Target, a heavy-metal-associated domain protein: MTEKTTLVINDMTCNHCVGTVRKAIEDALPGAQVDVDLATHRVSFTGDRSKAEDAIREAGYTPEAA

Starting antibody Fv, numbered sequentially along each chain: VH: QVQLQESGPGLVKPSETLSLTCTVSGGSNLWSRQVLGWIRQPPGKGLEWIGSIDYNRITNYNPSLKSRVTISVDTSKNQFSLKMNSMTAADTAVYYCARAHPKRDPLLGRIIFSEIIYWGQGTLVTVSS VL: QSALTQPPSVSGAPGQRVAISCTGSSAIFGAGRSIHWYQQLPRTAPKLLIYGSTSRRSGVPDRFSGSQSGTSASLVITGLQPEDEADYFCQSFDSSLNALVFGTGTKVTVL

Folding the sequences together gives this model.
Amino acid sequence: MTEKTTLVINDMTCNHCVGTVRKAIEDALPGAQVDVDLATHRVSFTGDRSKAEDAIREAGYTPEAA
Amino acid sequence: QVQLQESGPGLVKPSETLSLTCTVSGGSNLWSRQVLGWIRQPPGKGLEWIGSIDYNRITNYNPSLKSRVTISVDTSKNQFSLKMNSMTAADTAVYYCARAHPKRDPLLGRIIFSEIIYWGQGTLVTVSS
Amino acid sequence: QSALTQPPSVSGAPGQRVAISCTGSSAIFGAGRSIHWYQQLPRTAPKLLIYGSTSRRSGVPDRFSGSQSGTSASLVITGLQPEDEADYFCQSFDSSLNALVFGTGTKVTVL
């Protein structure tokens, strides 16, 4: 089982933000399992953390370690 | 992947206005939550920030250039632009358009320019009669 | 503008370690601003290597590392390769000028 990474994105505050962040990670990590929880401002995913962080930042959001 | 491309004249006469356009392509969310800007590099010298415009259309300009610079955005054309008045030979440089990560600073209460993720290829502008 | 100062050049043989310092005013380091690093190969646009003082952009070799302490930041290249020969610039935001500022630049020469 591939281990999931969880990041906190405090500036992800709306449903549109969730869609943007999910798409950024999915585009950067094809085939990744991506879960987004708006209520806790958290995203969890399988795959390369560095690529996901870059993609989230390119979308204009600031990821932090959970 | 996001691409930035400068276009405009390569030669400008002294005292005239430089007008450059940057076309943004190759991605999604090109205009939301981004800071766009212009940077120049005189031949053989270092980098100088000219100014930026954020996704709320708030501009910020290098104080040494502020009186003669205007940056604007036209999202319907996927472009943002630089106008710089009163060009002199000292303004000869490679001009880059740029896209940077926004940083909210809660103490300053505004969006500041952080790391530059994408650079255009650069365009040489020579100021000569 | 010279709000961030770097050595004009550093050199090393292949496989060696070089370090590039970036020093500046309290408007940057006293304000806790991050330092970003760019590599500029000859006749090309700069590209981002390190952001947030220590984070490598995806695809940047792990022989590049950044750090920040006190009044300065540093870019270190270990295992120096011929392709690392380039100009390197640090960058931050100077809150007293309300301006983005670049370091003076460092040419890395591989011997």

All structures here were predicted, and the binding outcomes were computed from them rather than measured.

## Variant 1: across both chains

Heavy S28T, H101E and I117L were combined with light S58N. Heavy S28 had no steady contact, but heavy H101 hydrogen-bonded to target T62 and the target R57 backbone, packing against target R57, G60 and Y61. Heavy I117 lay against target E58, and light S58 against target S50, K51 and D54.

The predicted affinity trailed that of the parent sequence, which was kept. No reliable binding pose emerged. Losing the well-connected histidine was a plausible cause, though it was not tested alone.

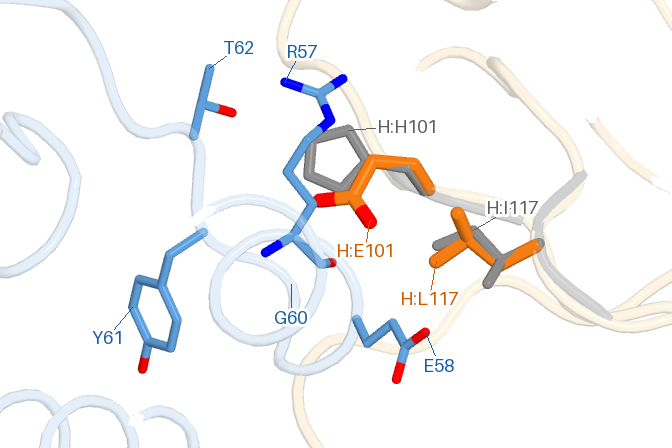
Heavy H101E and I117L overlaid on the parent's pose by target R57, E58, G60, Y61 and T62, with old side chains gray, new ones orange and target residues blue. In every panel, a dashed line is a polar contact in that particular model; a bond that most other predictions lack is treated as absent in the text.

## Variant 2: light position 56

Light R56Y replaced a CDR-L2 arginine that only grazed target S50. It was expected to leave affinity intact and was not adopted. The tyrosine merely brushed target S50 and D54, suggesting a peripheral position.

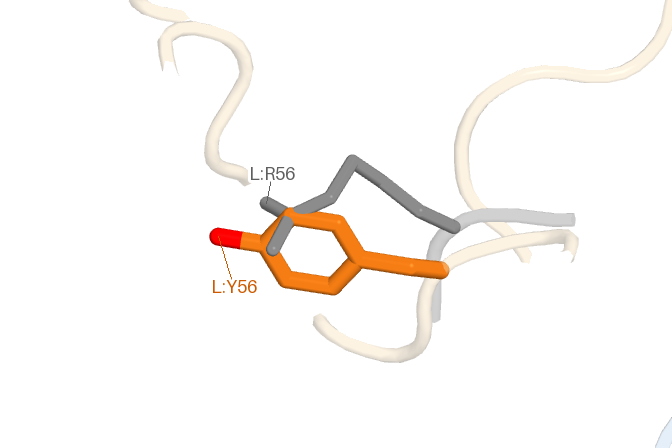
Light R56Y, with no target residue close enough to draw.

## Variant 3: heavy position 118

Heavy Y118K replaced a CDR-H3 tyrosine that packed against and hydrogen-bonded to target E58. Predicted affinity was maintained, and the parent sequence stayed. The lysine made no steady contact despite its complementary charge, so the tyrosine's interactions appeared dispensable.

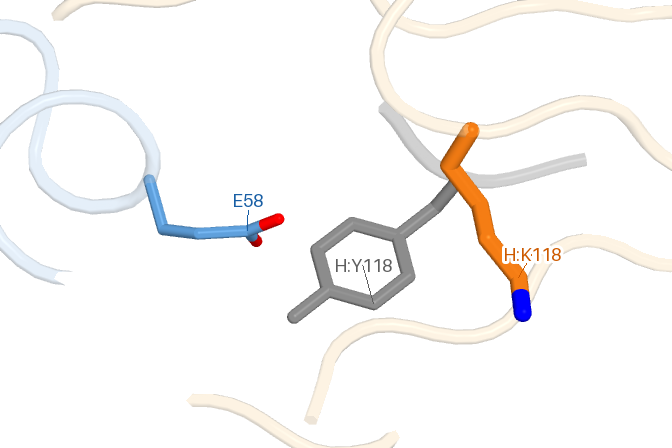
Heavy Y118K beside target E58.

## Variant 4: CDR-H2 and CDR-H3

Heavy Y55H changed a residue with no steady contact, and heavy I117S one that rested on target E58. The variant was predicted to bind as well as the parent sequence and was set aside. Neither new residue engaged the target, but heavy R99 gained a salt bridge to target E58, perhaps offsetting the lost packing.

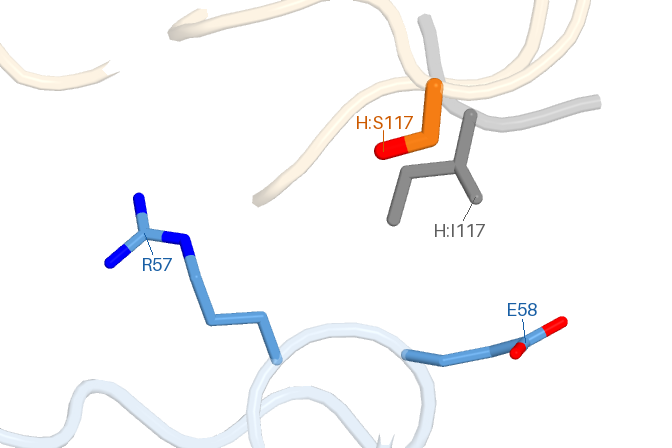
Heavy I117S near target R57 and E58.

## Variant 5: tyrosine hydroxyls

Heavy Y118F removed the hydroxyl from the ring on target E58, and light Y51F did likewise for a framework ring on target R57. The computed affinity equaled that of the parent sequence, which remained. Both rings still packed, and heavy I117 reached target R57. The hydroxyls seemed to add little.

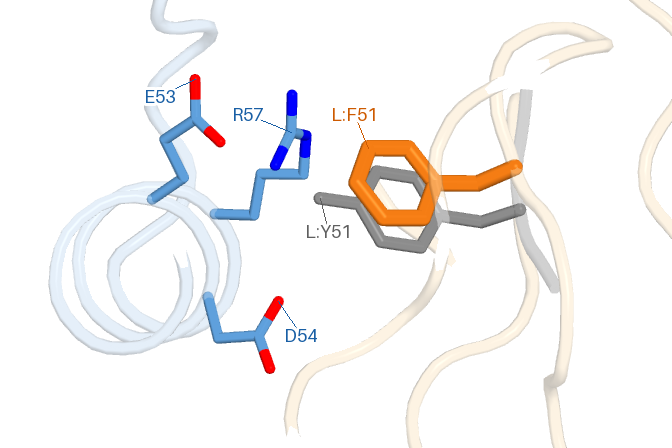
Light Y51F with target E53, D54 and R57.

## Variant 6: heavy position 28

Heavy S28R lengthened a CDR-H1 residue that had no steady contact. Affinity was expected to be unchanged, and the mutation was dropped. The arginine only skimmed target K23, a like charge offering no salt bridge.

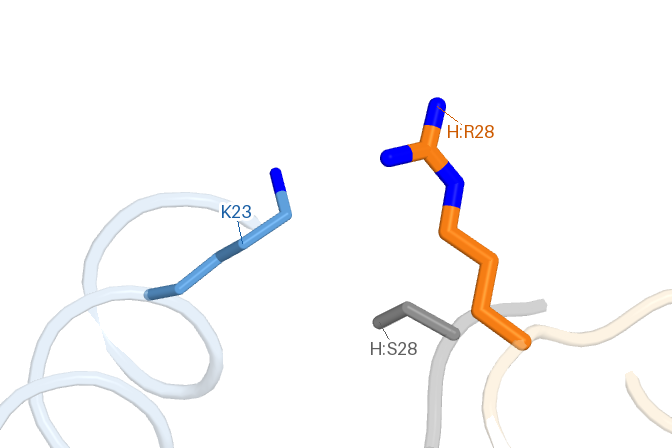
Heavy S28R near target K23.

## Variant 7: heavy position 34

Heavy Q34K altered a CDR-H1 glutamine that hydrogen-bonded to the backbone of target E58. Predicted affinity increased, and this became the parent sequence.

The lysine kept that bond, heavy R99 formed a salt bridge with target E58, and light S58 lost its hold on target K51 and D54. Extra positive charge near the acidic target E58 probably helped, since the same salt bridge had appeared in variant 4 without a net gain.

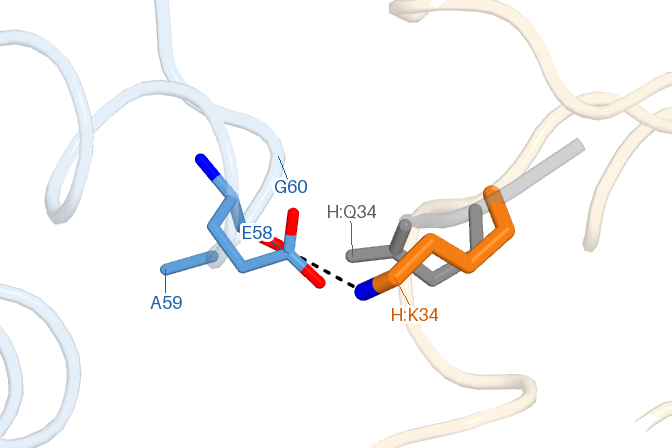
Heavy Q34K beside target E58, A59 and G60.

## Variant 8: heavy loops and light framework

Heavy N29R, R99K and I117S joined light Y51H. Heavy N29 had grazed target A59, heavy R99 paired with target E58, and heavy I117 now lacked steady contact. Light Y51 packed against and hydrogen-bonded to target R57.

This variant was predicted to be the weaker binder and was discarded. Heavy K99 kept the salt bridge, heavy R29 brushed target H16, and heavy S117 stayed clear. Light H51 still packed but lost the hydrogen bond, while light S58 regained target K51 and D54. The smaller ring may have covered target R57 less well, but no single cause was established.

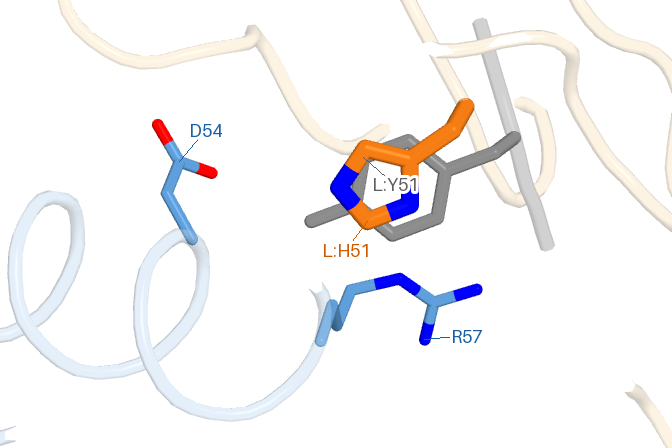
Light Y51H with target D54 and R57.

## Variant 9: two arginines

Heavy R99H replaced the salt-bridge partner of target E58, and light R56K a residue without steady contact. The modelled affinity fell below that of the parent sequence, which was retained. The complex could not be placed with confidence, leaving unclear whether either mutation or their combination in this background was responsible.

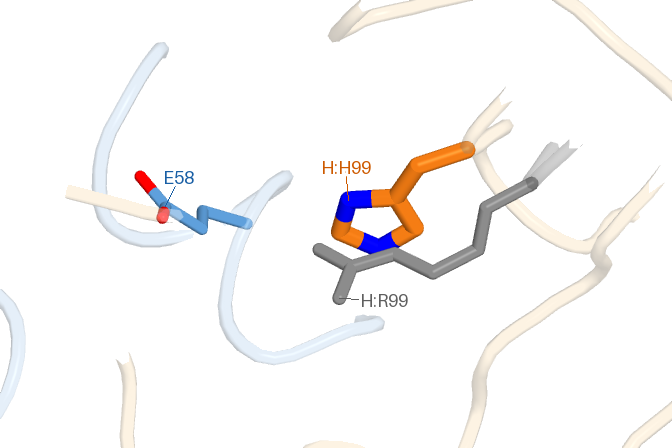
Heavy R99H beside target E58.

## Variant 10: heavy positions 35 and 100

Heavy V35A in CDR-H1 and A100I in CDR-H3 changed residues with no steady target contact. The pair was expected to raise affinity, and both were carried forward.

Neither new side chain engaged the target. The light S58 backbone regained its hydrogen bond to target D54, while heavy P102 eased off target G60. Shrinking one side chain and enlarging the other may have repacked the loop bases, an indirect effect the contacts could not confirm.

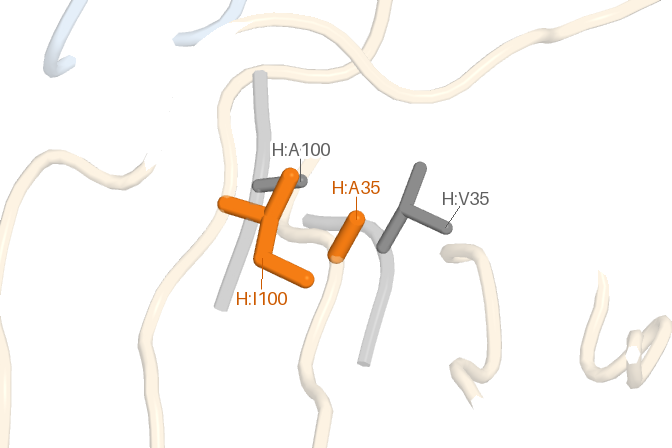
Heavy V35A and A100I, with no target residue close enough to draw.

## Variant 11: CDR-H3 and CDR-L2

Heavy P102L and Y118F accompanied light R56K and R57Y. Heavy P102 had skimmed target G60 and T62, and heavy Y118 packed against and hydrogen-bonded to target E58. Light R56 grazed target S50, and light R57 lay against target D54.

Predicted affinity decreased sharply, so the parent sequence stood. Light Y57 packed on target D54 and hydrogen-bonded to target E58, heavy F118 kept only its packing, and heavy H101 lost touch with target G60. Heavy Y118F had been tolerated before, so likelier causes were the missing charge at light 57 or a loop loosened by losing proline.

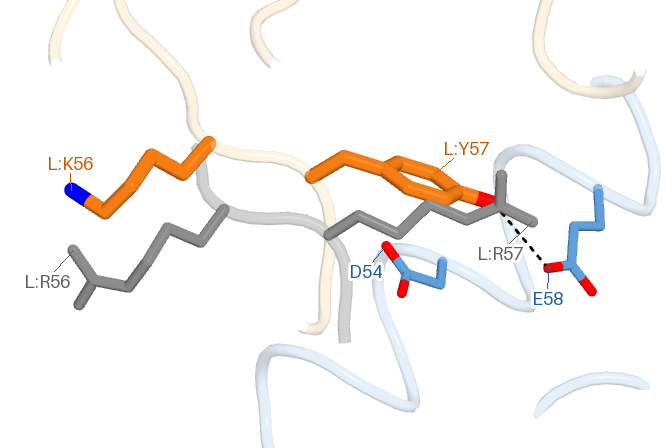
Light R57Y and R56K with target D54 and E58.

## Variant 12: heavy positions 34 and 114

Heavy K34R was paired with heavy S114N. The lysine by now only brushed target E58 and A59, and the serine target R57. The variant was predicted to be a much weaker binder and was rejected. No dependable pose was found. Charge was conserved, so added bulk at either site may have crowded the interface.

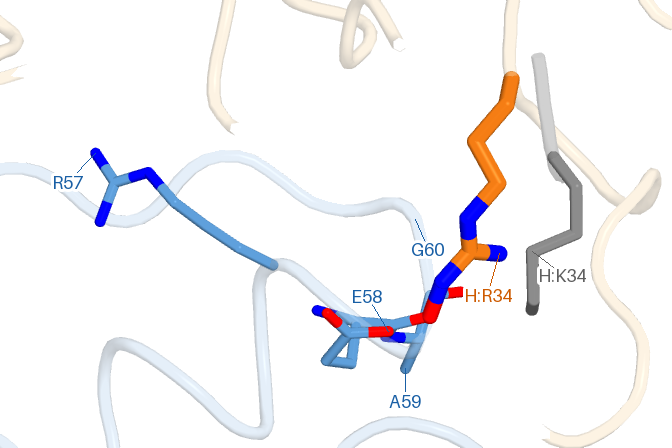
Heavy K34R near target R57, E58, A59 and G60.

## Variant 13: rings around target R57

Heavy H101Y replaced the histidine spanning target R57, G60, Y61 and T62. Light Y51I replaced a ring that packed on target R57 and hydrogen-bonded to target D54.

The computed affinity lagged far behind that of the parent sequence, which was kept. The binding pose became uncertain. Tyrosine could hardly reproduce the histidine's hydrogen-bond geometry, and isoleucine offered the target arginine no flat face, so either might have been responsible.

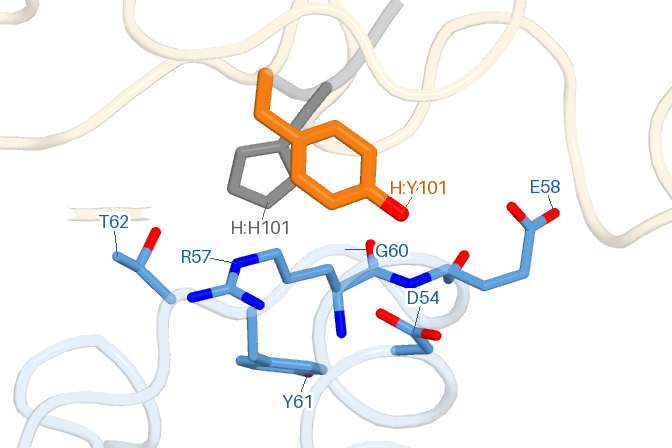
Heavy H101Y with target D54, R57, E58, G60, Y61 and T62.

## Variant 14: heavy positions 32 and 99

Heavy S32I changed a serine grazing target A59. Heavy R99H removed an arginine that bonded to both the backbone and the carboxylate of target E58. Together they were expected to raise affinity, and they entered the parent sequence.

Heavy I32 made no steady contact and heavy H99 barely reached target E58, so the contacts did not explain the gain. The contrast with variant 9 suggested that this histidine's effect depended on the surrounding sequence.

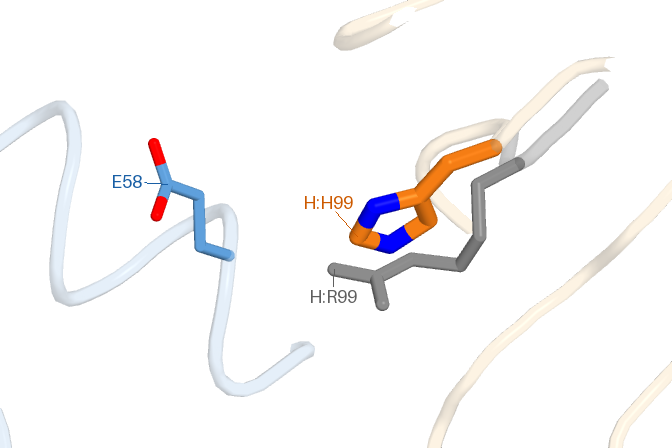
Heavy R99H near target E58.

## Variant 15: light position 57

Light R57N replaced an arginine that packed on target D54 and formed salt bridges with target D54 and E58. Predicted affinity dropped steeply, and the mutation was not kept. No convincing pose remained. This lone change suggested that the acidic pair needed a long, positive side chain, consistent with variant 11.

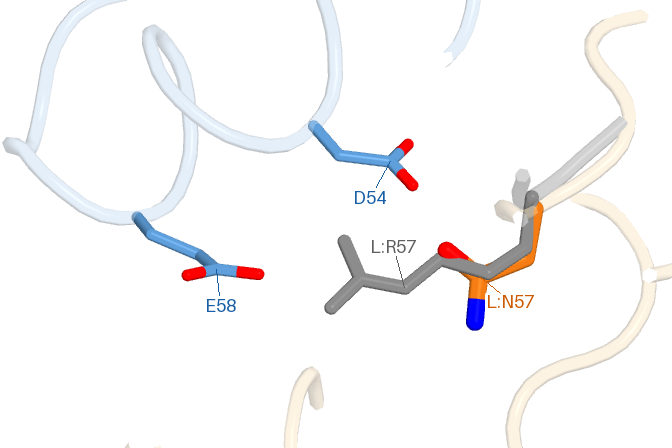
Light R57N overlaid on the parent's pose by target D54 and E58.

## Variant 16: peripheral loop positions

Heavy W31F and R104F were combined with light S55G and R56K. Light R56 had grazed target S50, and the others made no steady contact. The variant was predicted to be the stronger binder, and all four mutations were kept.

Light K56 brushed target S50 and D54, while the rest stayed off the target. Altered loop shape or flexibility may have helped, but the contacts gave no explanation.

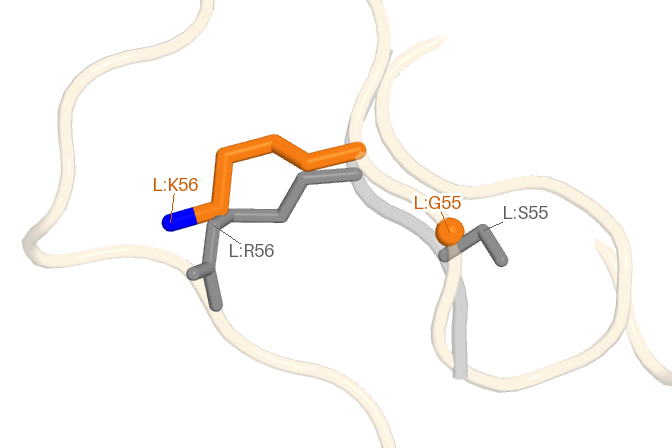
Light R56K and S55G, with no target residue close enough to draw.

## What the predictions favored

Variant 16 was the best overall, with a confidently modelled interface and far higher predicted affinity than the starting antibody. It carried heavy W31F, S32I, Q34K, V35A, R99H, A100I and R104F, and light S55G and R56K.

Final sequence: VH: QVQLQESGPGLVKPSETLSLTCTVSGGSNLFIRKALGWIRQPPGKGLEWIGSIDYNRITNYNPSLKSRVTISVDTSKNQFSLKMNSMTAADTAVYYCAHIHPKFDPLLGRIIFSEIIYWGQGTLVTVSS VL: QSALTQPPSVSGAPGQRVAISCTGSSAIFGAGRSIHWYQQLPRTAPKLLIYGSTGKRSGVPDRFSGSQSGTSASLVITGLQPEDEADYFCQSFDSSLNALVFGTGTKVTVL

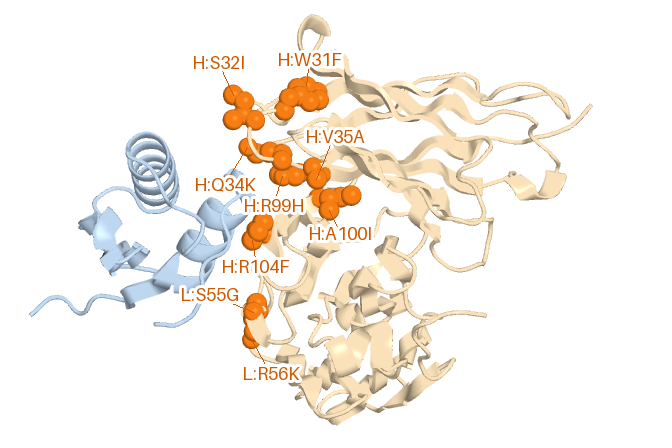
The final complex, with the target pale blue, the binder pale orange and side chains that differ from the start as orange spheres.

The predictions favored preserving the core contacts while varying the residues around them. Target D54 and E58 called for a long cation at light 57, the clearest single requirement. Target R57 was held by an aromatic ring at light 51, a salt bridge from heavy E115, and heavy H101, whose compact, hydrogen-bonding ring also reached target G60, Y61 and T62. Heavy R33 paired with target D11 and light S58 lay along the target helix, though the former was never varied and the latter never alone.

Lysine was favored at heavy 34, near target E58, whereas heavy 117 and 118 tolerated losing their contacts. The predictions argued against removing the charge at light 57 and, less certainly because those mutations came in groups, against replacing heavy H101 or P102, losing the six-membered ring at light 51, or enlarging heavy K34 and S114.